Q: The target is a palmitoyl-protein hydrolase from Apocrita, with this sequence: MLPSAINISFSNVVKPTDGLAGHTATLFLFHGSGGNGEDFKQWLDILNKQELSFRHIKIVYPTAPIQPYTPNGRMPSNVWFDRKAIAISVPECKHSIDIICNKASELIHREVARGIPMNRIVIGGFSMGGCLAMQLAYRFKRSLAGCVAMSSFLNDESNVYKSLKSDNPDDLPELLQFHGVSDNIVPLEWGKRTFRTLKDCGVKGTFVKLDATDHELVQCELNYFKDWLLKVLPENYTKPPDQSGFSLVKRL

The starting minibinder is: MKKKLTKKQKKRLKKIAKQDREYRKSGNEVEINVFDQGIALVKLADKYILIDPDGNAKELELPDD

The predicted pose of the binder on its target:
């Protein structure tokens, strides 16, 4: 099993406004480096001018474990994984990424156990959290409905690309990327290169440039995301009788 | 294409099921979902268990939201 020293907190949950009986889809939103789920939720609620919620979608804002982070001098930080530098041209830290992706996969497994099909789950995130979402969606859980990456990038030699090239699955999660034109932490070109490389690997998606925007989230981005989300996870979903993914086995 | 349990997963699941009182009460049935990486999610009576391809098992807790 996975090491017990790295744990994800998942206590920040927004329930569907139609209640438990209305829960037909789930959205996970991963915060950026140094953040937490509570603050990320507050940020989106402020941009939305009220609590971000849907009649049928449960929203989960997980919090990353505290661990050393090399780009800030290995100070303990709420980060999903370590990296050598904030630079697209350096190798990603595969071991660190794989550990957290395996832990985050358990959150998804719980939703499936609760009866939410894989194709009714969307994952997304901001900055490092968007990178985690892309790693999960395209290496670990390719039956997800969609992936949202906000102000994010994958390293040029990412294992995401290697995985997609070595295995050619049908029906990859739909990608939605946002990026500020004036981003001085993650340059627009890194986001554009990530998007293009993923599309060359067979991912279908949309890239949205945000004018006059730096490394931040803005209201128009959130409004676009909400509309996109309702298309990917529609309210009028009727679960097919045999879409559970479970097979009955009598007598082991 | 639906994935099957590994021999190690089957062995571990049989061991877990043998010790489970509610499984014996429920007619010896389990429901299994195998994900792309070979991780098996098993519904056994009133609990859920994750079993990796090497047979390592963990009960999956479903806390209320």
């Amino acid at each position: 099993m996975l090491p017990s020293a790295i744990n994800i907190s998942f206590s920040n949950v927004v329930k569907p406004t139609d209640g438990l009986a209305g829960h037909t889809a789930t959205l996970f939103l991963f915060h950026g480096s140094g953040g937490n789920g509570e603050d990320f939720k507050q940020w989106l609620d402020i941009l939305n001018k009220q609590e971000l919620s849907f009649r049928h979608i449960k929203i989960v804002y997980p919090t990353a474990p505290i661990q050393p982070y090399t780009p800030n001098g290995r100070m303990p930080s709420n980060v999903w994984f370590d990296r050598k530098a904030i630079a697209i041209s350096v190798p990603e830290c595969k071991h660190s990424i794989d550990i957290i992706c395996n832990k985050a996969s358990e959150l998804i497994h719980r939703e499936v156990a609760r009866g939410i099909p894989m194709n009714r789950i969307v994952i997304g995130g901001f900055s490092m959290g968007g990178c985690l979402a892309m790693q999960l969606a395209y290496r670990f859980k390719r039956s997800l409905a969609g992936c949202v990456a906000m102000s994010s990038f994958l390293n040029d030699e990412s294992n995401v690309y290697k995985s997609l090239k070595s295995d050619n699955p049908d029906d990859l999660p739909e990608l939605l990327q946002f990026h500020g034109v004036s981003d001085n932490i993650v340059p627009l070109e890194w986001g554009k290169r990530t998007f293009r490389t993923l599309k060359d690997c067979g991912v279908k998606g949309t890239f949205v440039k945000l004018d006059a925007t730096d490394h931040e989230l803005v209201q128009c981005e959130l409004n676009y995301f909400k509309d996109w989300l309702l298309k990917v996870l529609p309210e009028n979903y009727t679960k097919p009788p045999d879409q559970s993914g479970f097979s009955l086995v009598k007598r082991l | 294409m639906k994935k099957k349990l590994t021999k190690k997963q089957k062995k571990r699941l049989k061991k877990i099921a043998k010790q489970d009182r509610e499984y014996r009460k429920s007619g010896n049935e389990v429901e299994i979902n195998v994900f792309d990486q070979g991780i098996a999610l098993v519904k056994l009576a009133d609990k859920y268990i994750l079993i990796d391809p090497d047979g390592n098992a963990k009960e999956l807790e479903l806390p209320d939201d």

A: All structures and outcomes here come from computational predictions of the binding interface, not from measurements.

Q: Before I put D65N on the order sheet, is it predicted to hurt binding?

A: Yes, predicted binding suffers, so the starting design remains the reference, meaning the best design so far. The binder's last residue, Asp65, rests against the target's Val13 and forms salt bridges with its Lys58 and Arg114. Asparagine keeps the size but drops the charge, which probably explains the loss, though the variant cannot be placed reliably.

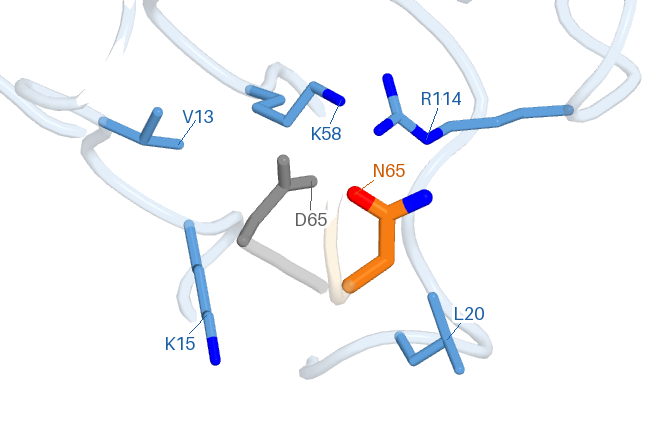
D65N laid onto the reference pose, with the old side chain gray, the new one orange, and target residues including Val13, Lys58 and Arg114 blue. The close-ups each come from a single predicted structure, whose polar contacts are dashed; a bond that most other predictions lack is treated as absent in the text.

Q: Would the V30M variant outcompete the reference for the target?

A: Plausibly not; they look evenly matched in the prediction, and valine stays. Val30, in the binder's first strand, makes a backbone hydrogen bond with target Val249 and touches both Val249 and Leu252. Methionine keeps that bond and the Leu252 contact, which may be enough. The Val249 packing goes, as does a backbone bond between binder Asn28 and target Arg251.

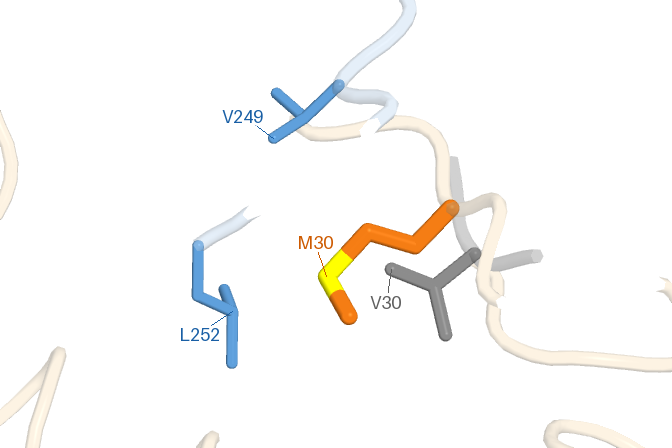
V30M beside the target's Val249 and Leu252.

Q: Where does the L62D variant land relative to the reference?

A: Below it in the predictions. Leu62, in the binder's closing loop, lies against Arg110 and Ala113 on a target helix. Aspartate might seem a good partner for arginine, but no dependable bound arrangement emerges. This spot probably needs a nonpolar side chain to cover the alanine and the arginine's hydrocarbon stem.

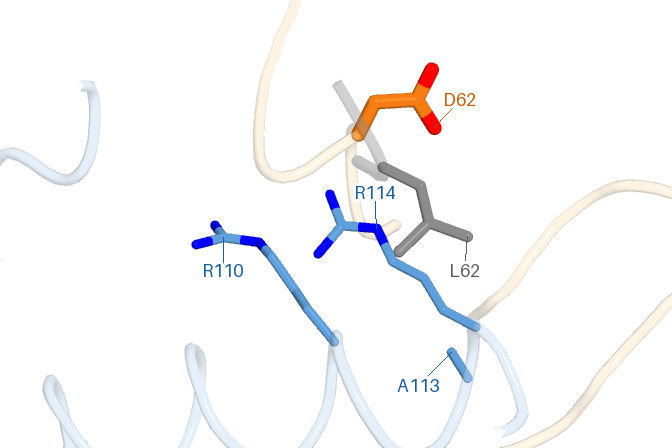
L62D laid onto the reference pose, near target Arg110, Ala113 and Arg114.

Q: If I order Q37S, should I expect weaker binding?

A: Yes, modelled binding suffers. Gln37 sits in a binder loop and leans on the target's Phe140. Serine may be too short to keep that contact, but its position is too uncertain to tell.

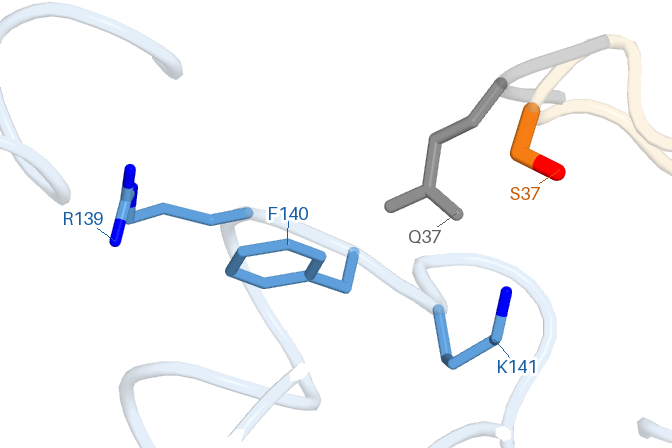
Q37S with the target's Arg139, Phe140 and Lys141.

Q: Would N28D/E31A beat the reference for the target?

A: Yes, it is predicted to, and it becomes the new reference. In the binder's loop, Asp28 gives up the backbone bond that Asn28 makes with target Arg251. In the first strand, Glu31 touches target Phe246 and Leu248, whereas Ala31 keeps only Phe246. Binder Glu29 and Val30 also stop packing against target Leu248 and Val249, respectively, and binder Asp65 comes near the like-charged target Glu111. These contacts don't explain the gain, and neither substitution can be credited alone.

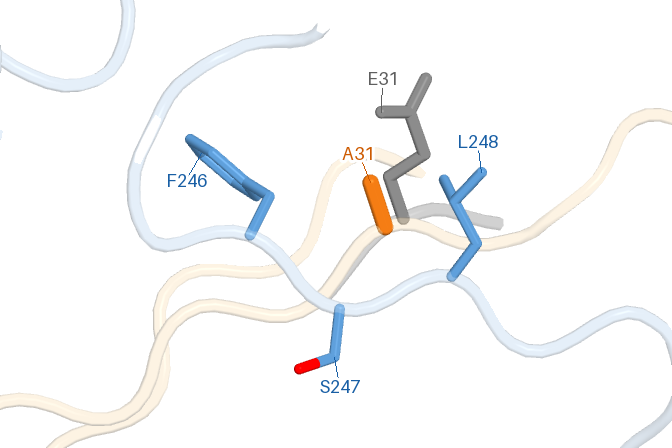
E31A alongside target Phe246, Ser247 and Leu248.

Q: Where does L60K fall against this new reference?

A: Far below it, by prediction. Leu60, in the binder's closing loop, nestles against His109 and Arg110 of the target helix. The lysine variant has no trustworthy placement. A likely reason is that it trades a branched nonpolar contact for a positive charge next to an arginine.

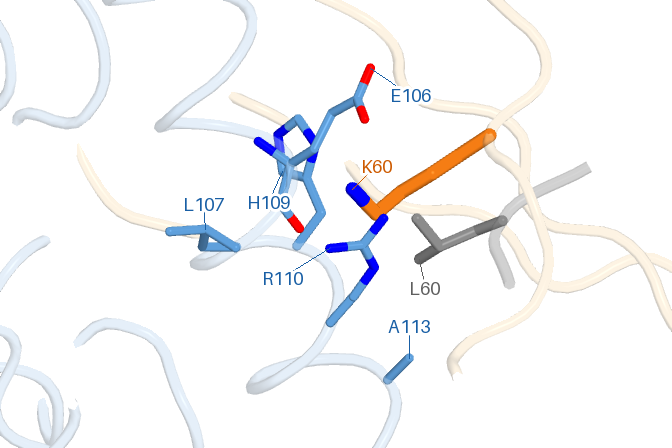
L60K laid onto the reference pose, near target Glu106, His109 and Arg110.

Q: Before V30M/L60Y goes on my order sheet, is it expected to harm binding?

A: Yes, computed binding is weaker. The reference has binder Val30 bonded to the backbone of target Val249 and touching Leu252, with binder Leu60 against the target helix. Neither replacement can be located with confidence. V30M is about neutral in the starting design, so suspicion falls on the bulkier tyrosine, although this pair doesn't isolate it.

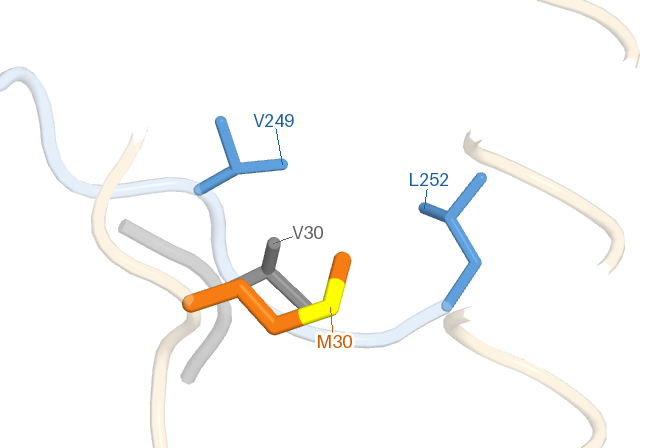
V30M, from V30M/L60Y, with target Val249 and Leu252.

Q: Could D36Q/L60K outcompete the reference?

A: No, it is predicted to lose by a wide margin. Binder Asp36, in a loop, rests on target Arg142 and hydrogen-bonds to the backbone of Arg142 and Ser143, while binder Leu60 covers target His109 and Arg110. How the variant would sit is unclear. Since L60K alone causes a large drop, this result says little about the glutamine.

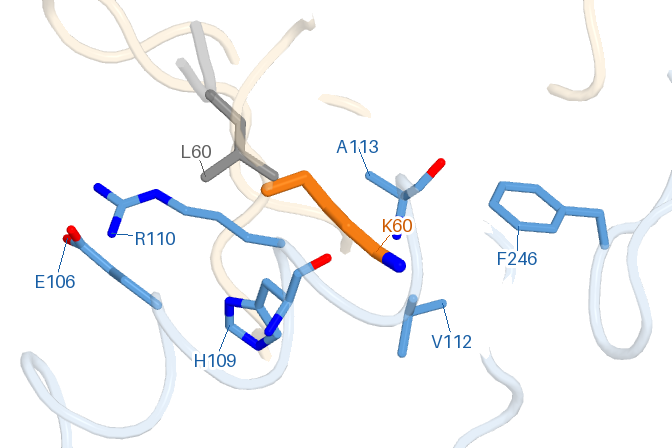
L60K, from D36Q/L60K, laid onto the reference pose near target His109, Arg110 and Ala113.

Q: And where does D36Q land by itself?

A: Also far below the reference in the predictions, with no settled position on the target. Each half of the previous pair is therefore damaging alone. The short carboxylate of binder Asp36 is well suited to accepting hydrogen bonds from the target's backbone. Glutamine is longer and neutral, and probably cannot reproduce that fit.

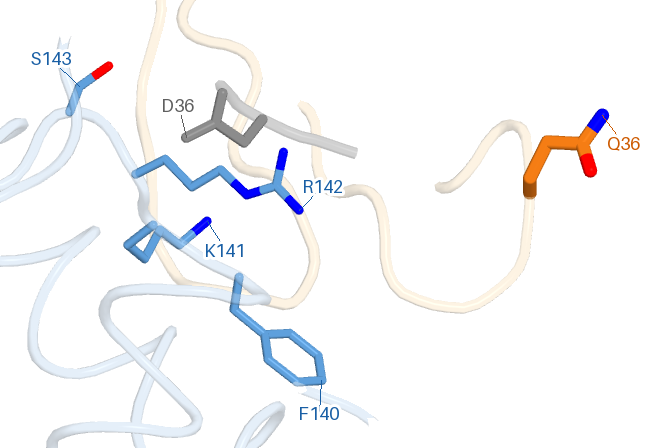
D36Q laid onto the reference pose, beside target Phe140, Lys141, Arg142 and Ser143.

Q: Suppose I order Q37D. Does predicted binding suffer?

A: No, it actually improves greatly, and this variant becomes the reference. Where Gln37 only touches target Phe140, Asp37 keeps that contact, adds a backbone hydrogen bond to it, and lies against target Lys141 in a salt bridge. Nearby, binder Asp36 gains a further hydrogen bond to target Ser143. Binder Ile39 now meets target His109, and binder Glu29 regains target Leu248. Since serine does poorly here, the benefit probably comes from the negative charge more than from shortening the side chain.

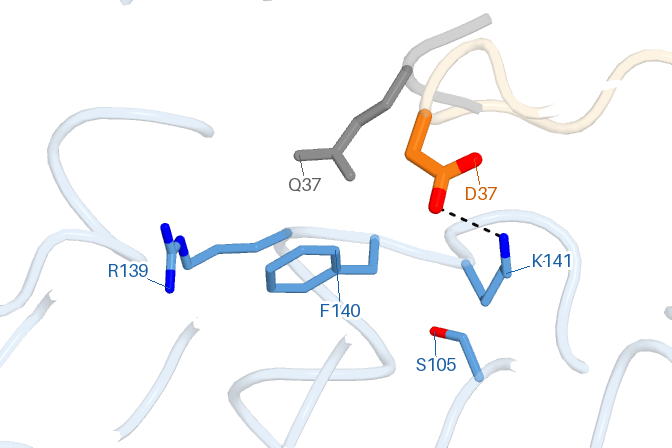
Q37D with target Ser105, Arg139, Phe140 and Lys141.

Q: Would A31S/L50F win the target away from that reference?

A: No, it is expected to lose badly. Binder Ala31 touches target Phe246, and Leu50, in the binder's third strand, touches target His109. The variant yields no credible bound structure to compare. Serine may be too polar for its aromatic neighbor, or phenylalanine may crowd the histidine; the two effects can't be separated.

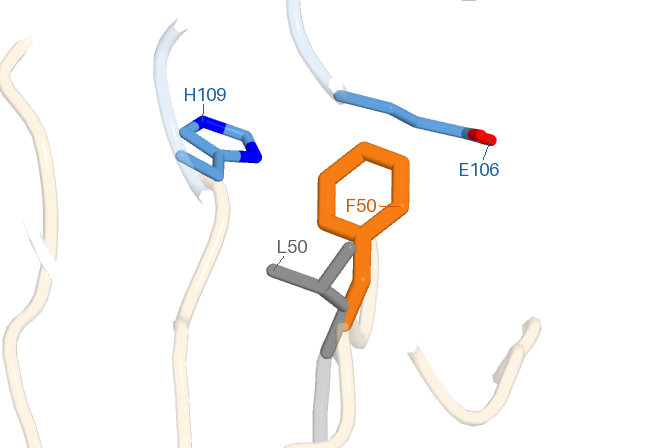
L50F near the target's Glu106 and His109.

Q: How does M1R place relative to the reference?

A: Below it, as modelled. The binder's first residue, Met1, has no lasting contact with the target, and arginine only grazes target Pro169 and Asp171. Elsewhere, binder Asp28 gains packing and a salt bridge with target Arg251, and binder Ile32 picks up target Val249. Those changes look favorable, so the contacts leave the loss unexplained.

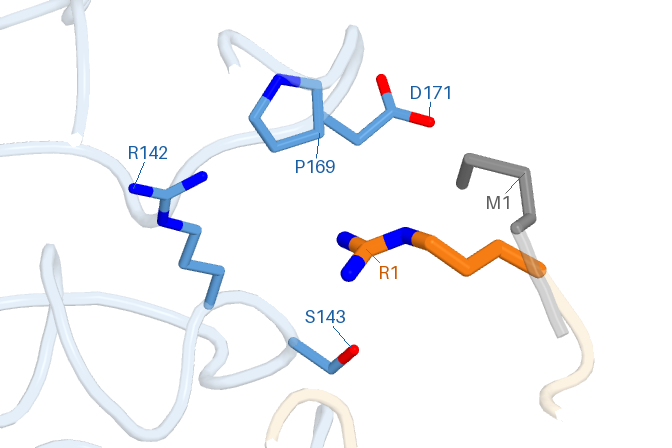
M1R with target Arg142, Ser143, Pro169 and Asp171.

Q: Before I add N33F to the order, do the predictions say it hurts binding?

A: No, they say it helps, and it is carried forward into the reference. Asn33, in the binder's first strand, lies against target Gly245 and Phe246. Phenylalanine keeps both contacts and also reaches target Val112 and Met118. The ring seems to fill a hydrophobic patch that the small polar amide leaves open, apparently outweighing a lost contact between binder Pro63 and target Phe10.

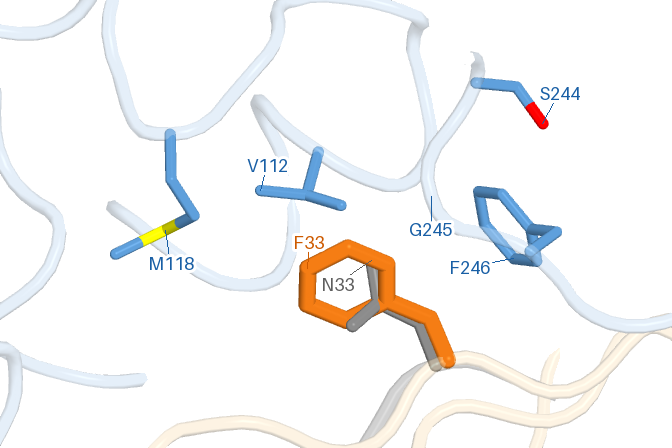
N33F among target Val112, Met118, Gly245 and Phe246.

Q: Would F33W/L44K outcompete the updated reference?

A: No, the prediction has it losing heavily. Of the target residues that Phe33 touches, tryptophan retains only Val112. Leu44, in the binder's second strand, just brushes target Leu252, and lysine makes no steady contact. The first strand also loosens: binder Glu29 leaves target Leu248, Ala31 leaves target Phe246, and Ile32 loses its backbone bond to target Ser247. An oversized ring may be prying the strands apart, but L44K could contribute too.

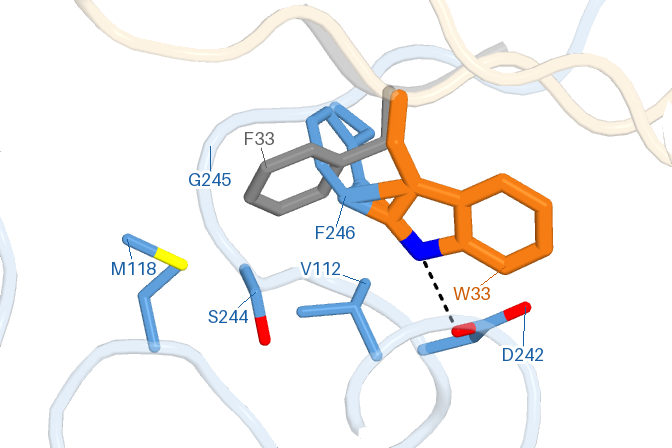
F33W with target residues including Val112, Met118, Gly245 and Phe246.

Q: Where does F35A/I39V stand against the reference?

A: Far below it, as computed. Phe35, in the binder's first strand, sits among target His109, Val112, Met118 and Lys141. Alanine loses Val112 and scarcely reaches the others. In the second strand, Val39 keeps the contact that Ile39 has with target His109. Binder Lys58 also settles against target Glu106 while approaching the like-charged target Lys103. Removal of the ring is the likelier cause, though it isn't tested alone.

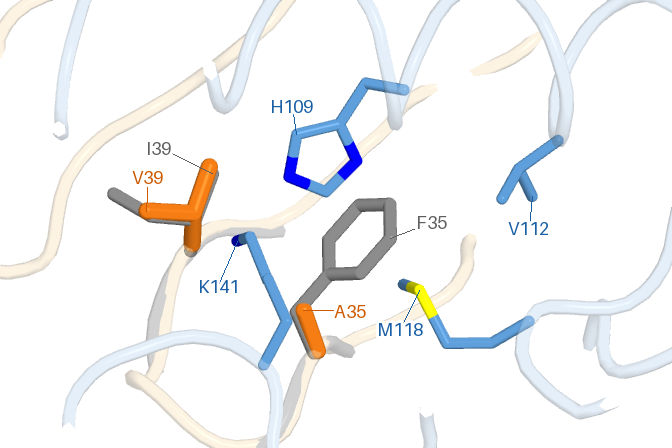
F35A/I39V with target His109, Val112, Met118 and Lys141.

Q: If A31V/F33M goes on the order sheet, is binding expected to suffer?

A: Yes, predicted binding drops. Binder Val31 touches target Phe246 just as alanine does. Met33 keeps target Gly245 and Phe246 but misses Val112 and Met118, much like the original asparagine. That suggests a flexible nonpolar chain is a poor stand-in for the ring, though the valine may share the blame.

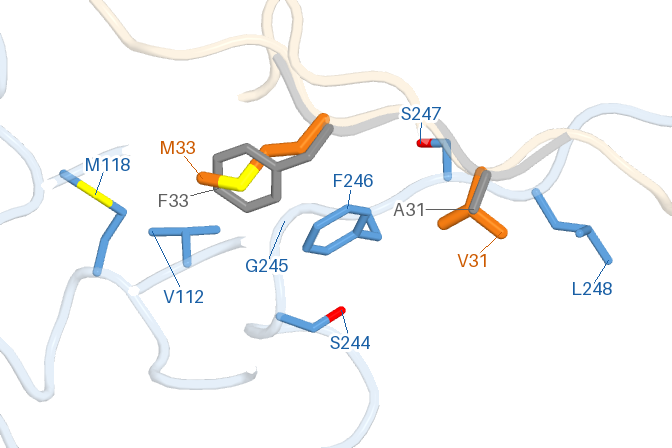
A31V/F33M near target Val112, Met118, Gly245, Phe246 and Leu248.

Q: Would G27W/E29Q outdo the reference for the target?

A: No, it would plausibly lose, going by the prediction. Both positions lie in the loop before the binder's first strand. Gly27 skims target Arg251, while tryptophan finds no stable partner. Glu29 touches target Leu248 and Lys250, and glutamine keeps only Leu248. Binder Ile32, Lys43 and Pro63 do gain contacts with target Val249, Phe246 and Phe10, respectively. Losing glycine's flexibility or the negative charge near Lys250 may cost more than these supply.

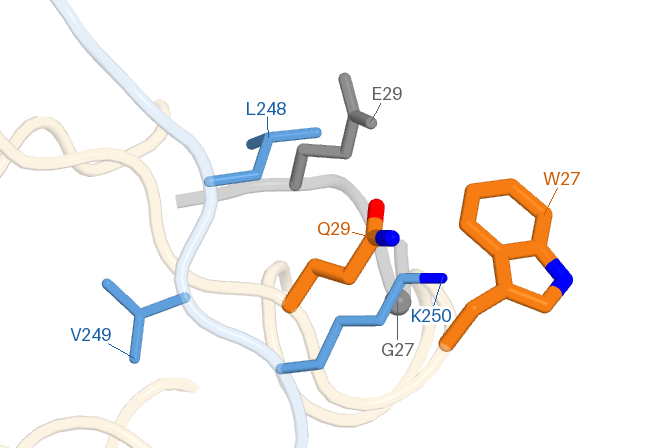
G27W/E29Q near target Leu248, Val249 and Lys250, with the reference binder laid onto the variant's pose.

Q: Which design comes out best overall?

A: The one carrying N28D/E31A/N33F/Q37D. It is predicted to be far better than the start, and its interface is modelled with confidence. Its sequence is: MKKKLTKKQKKRLKKIAKQDREYRKSGDEVAIFVFDDGIALVKLADKYILIDPDGNAKELELPDD

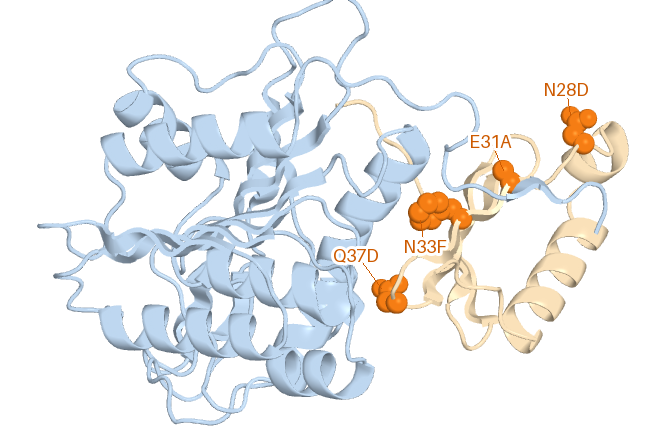
The whole final complex, with the target pale blue, the binder pale orange and the side chains changed by N28D/E31A/N33F/Q37D as orange spheres.

Q: So what does this target want from a binder?

A: The predictions favor a binder strand paired with the target's, joining the backbones of binder Val30 and Ile32 to target Val249 and Ser247. From that strand, Phe33 and Phe35 cover the hydrophobic patch around target Val112 and Met118. In the following loop, short acidic side chains are preferred: Asp36 for the backbone of target Arg142 and Ser143, and Asp37 for target Lys141. In the binder's closing loop, the predictions favor nonpolar Leu60 and Leu62 against the target helix, and a negative Asp65 beside target Lys58 and Arg114.

They argue against lysine at binder position 60, aspartate at 62, and neutral replacements for the aspartates at 36, 37 and 65. Less certainly, because the evidence comes from paired substitutions, they also discourage tryptophan or methionine at 33, alanine at 35, and aromatic side chains at 50 and 60.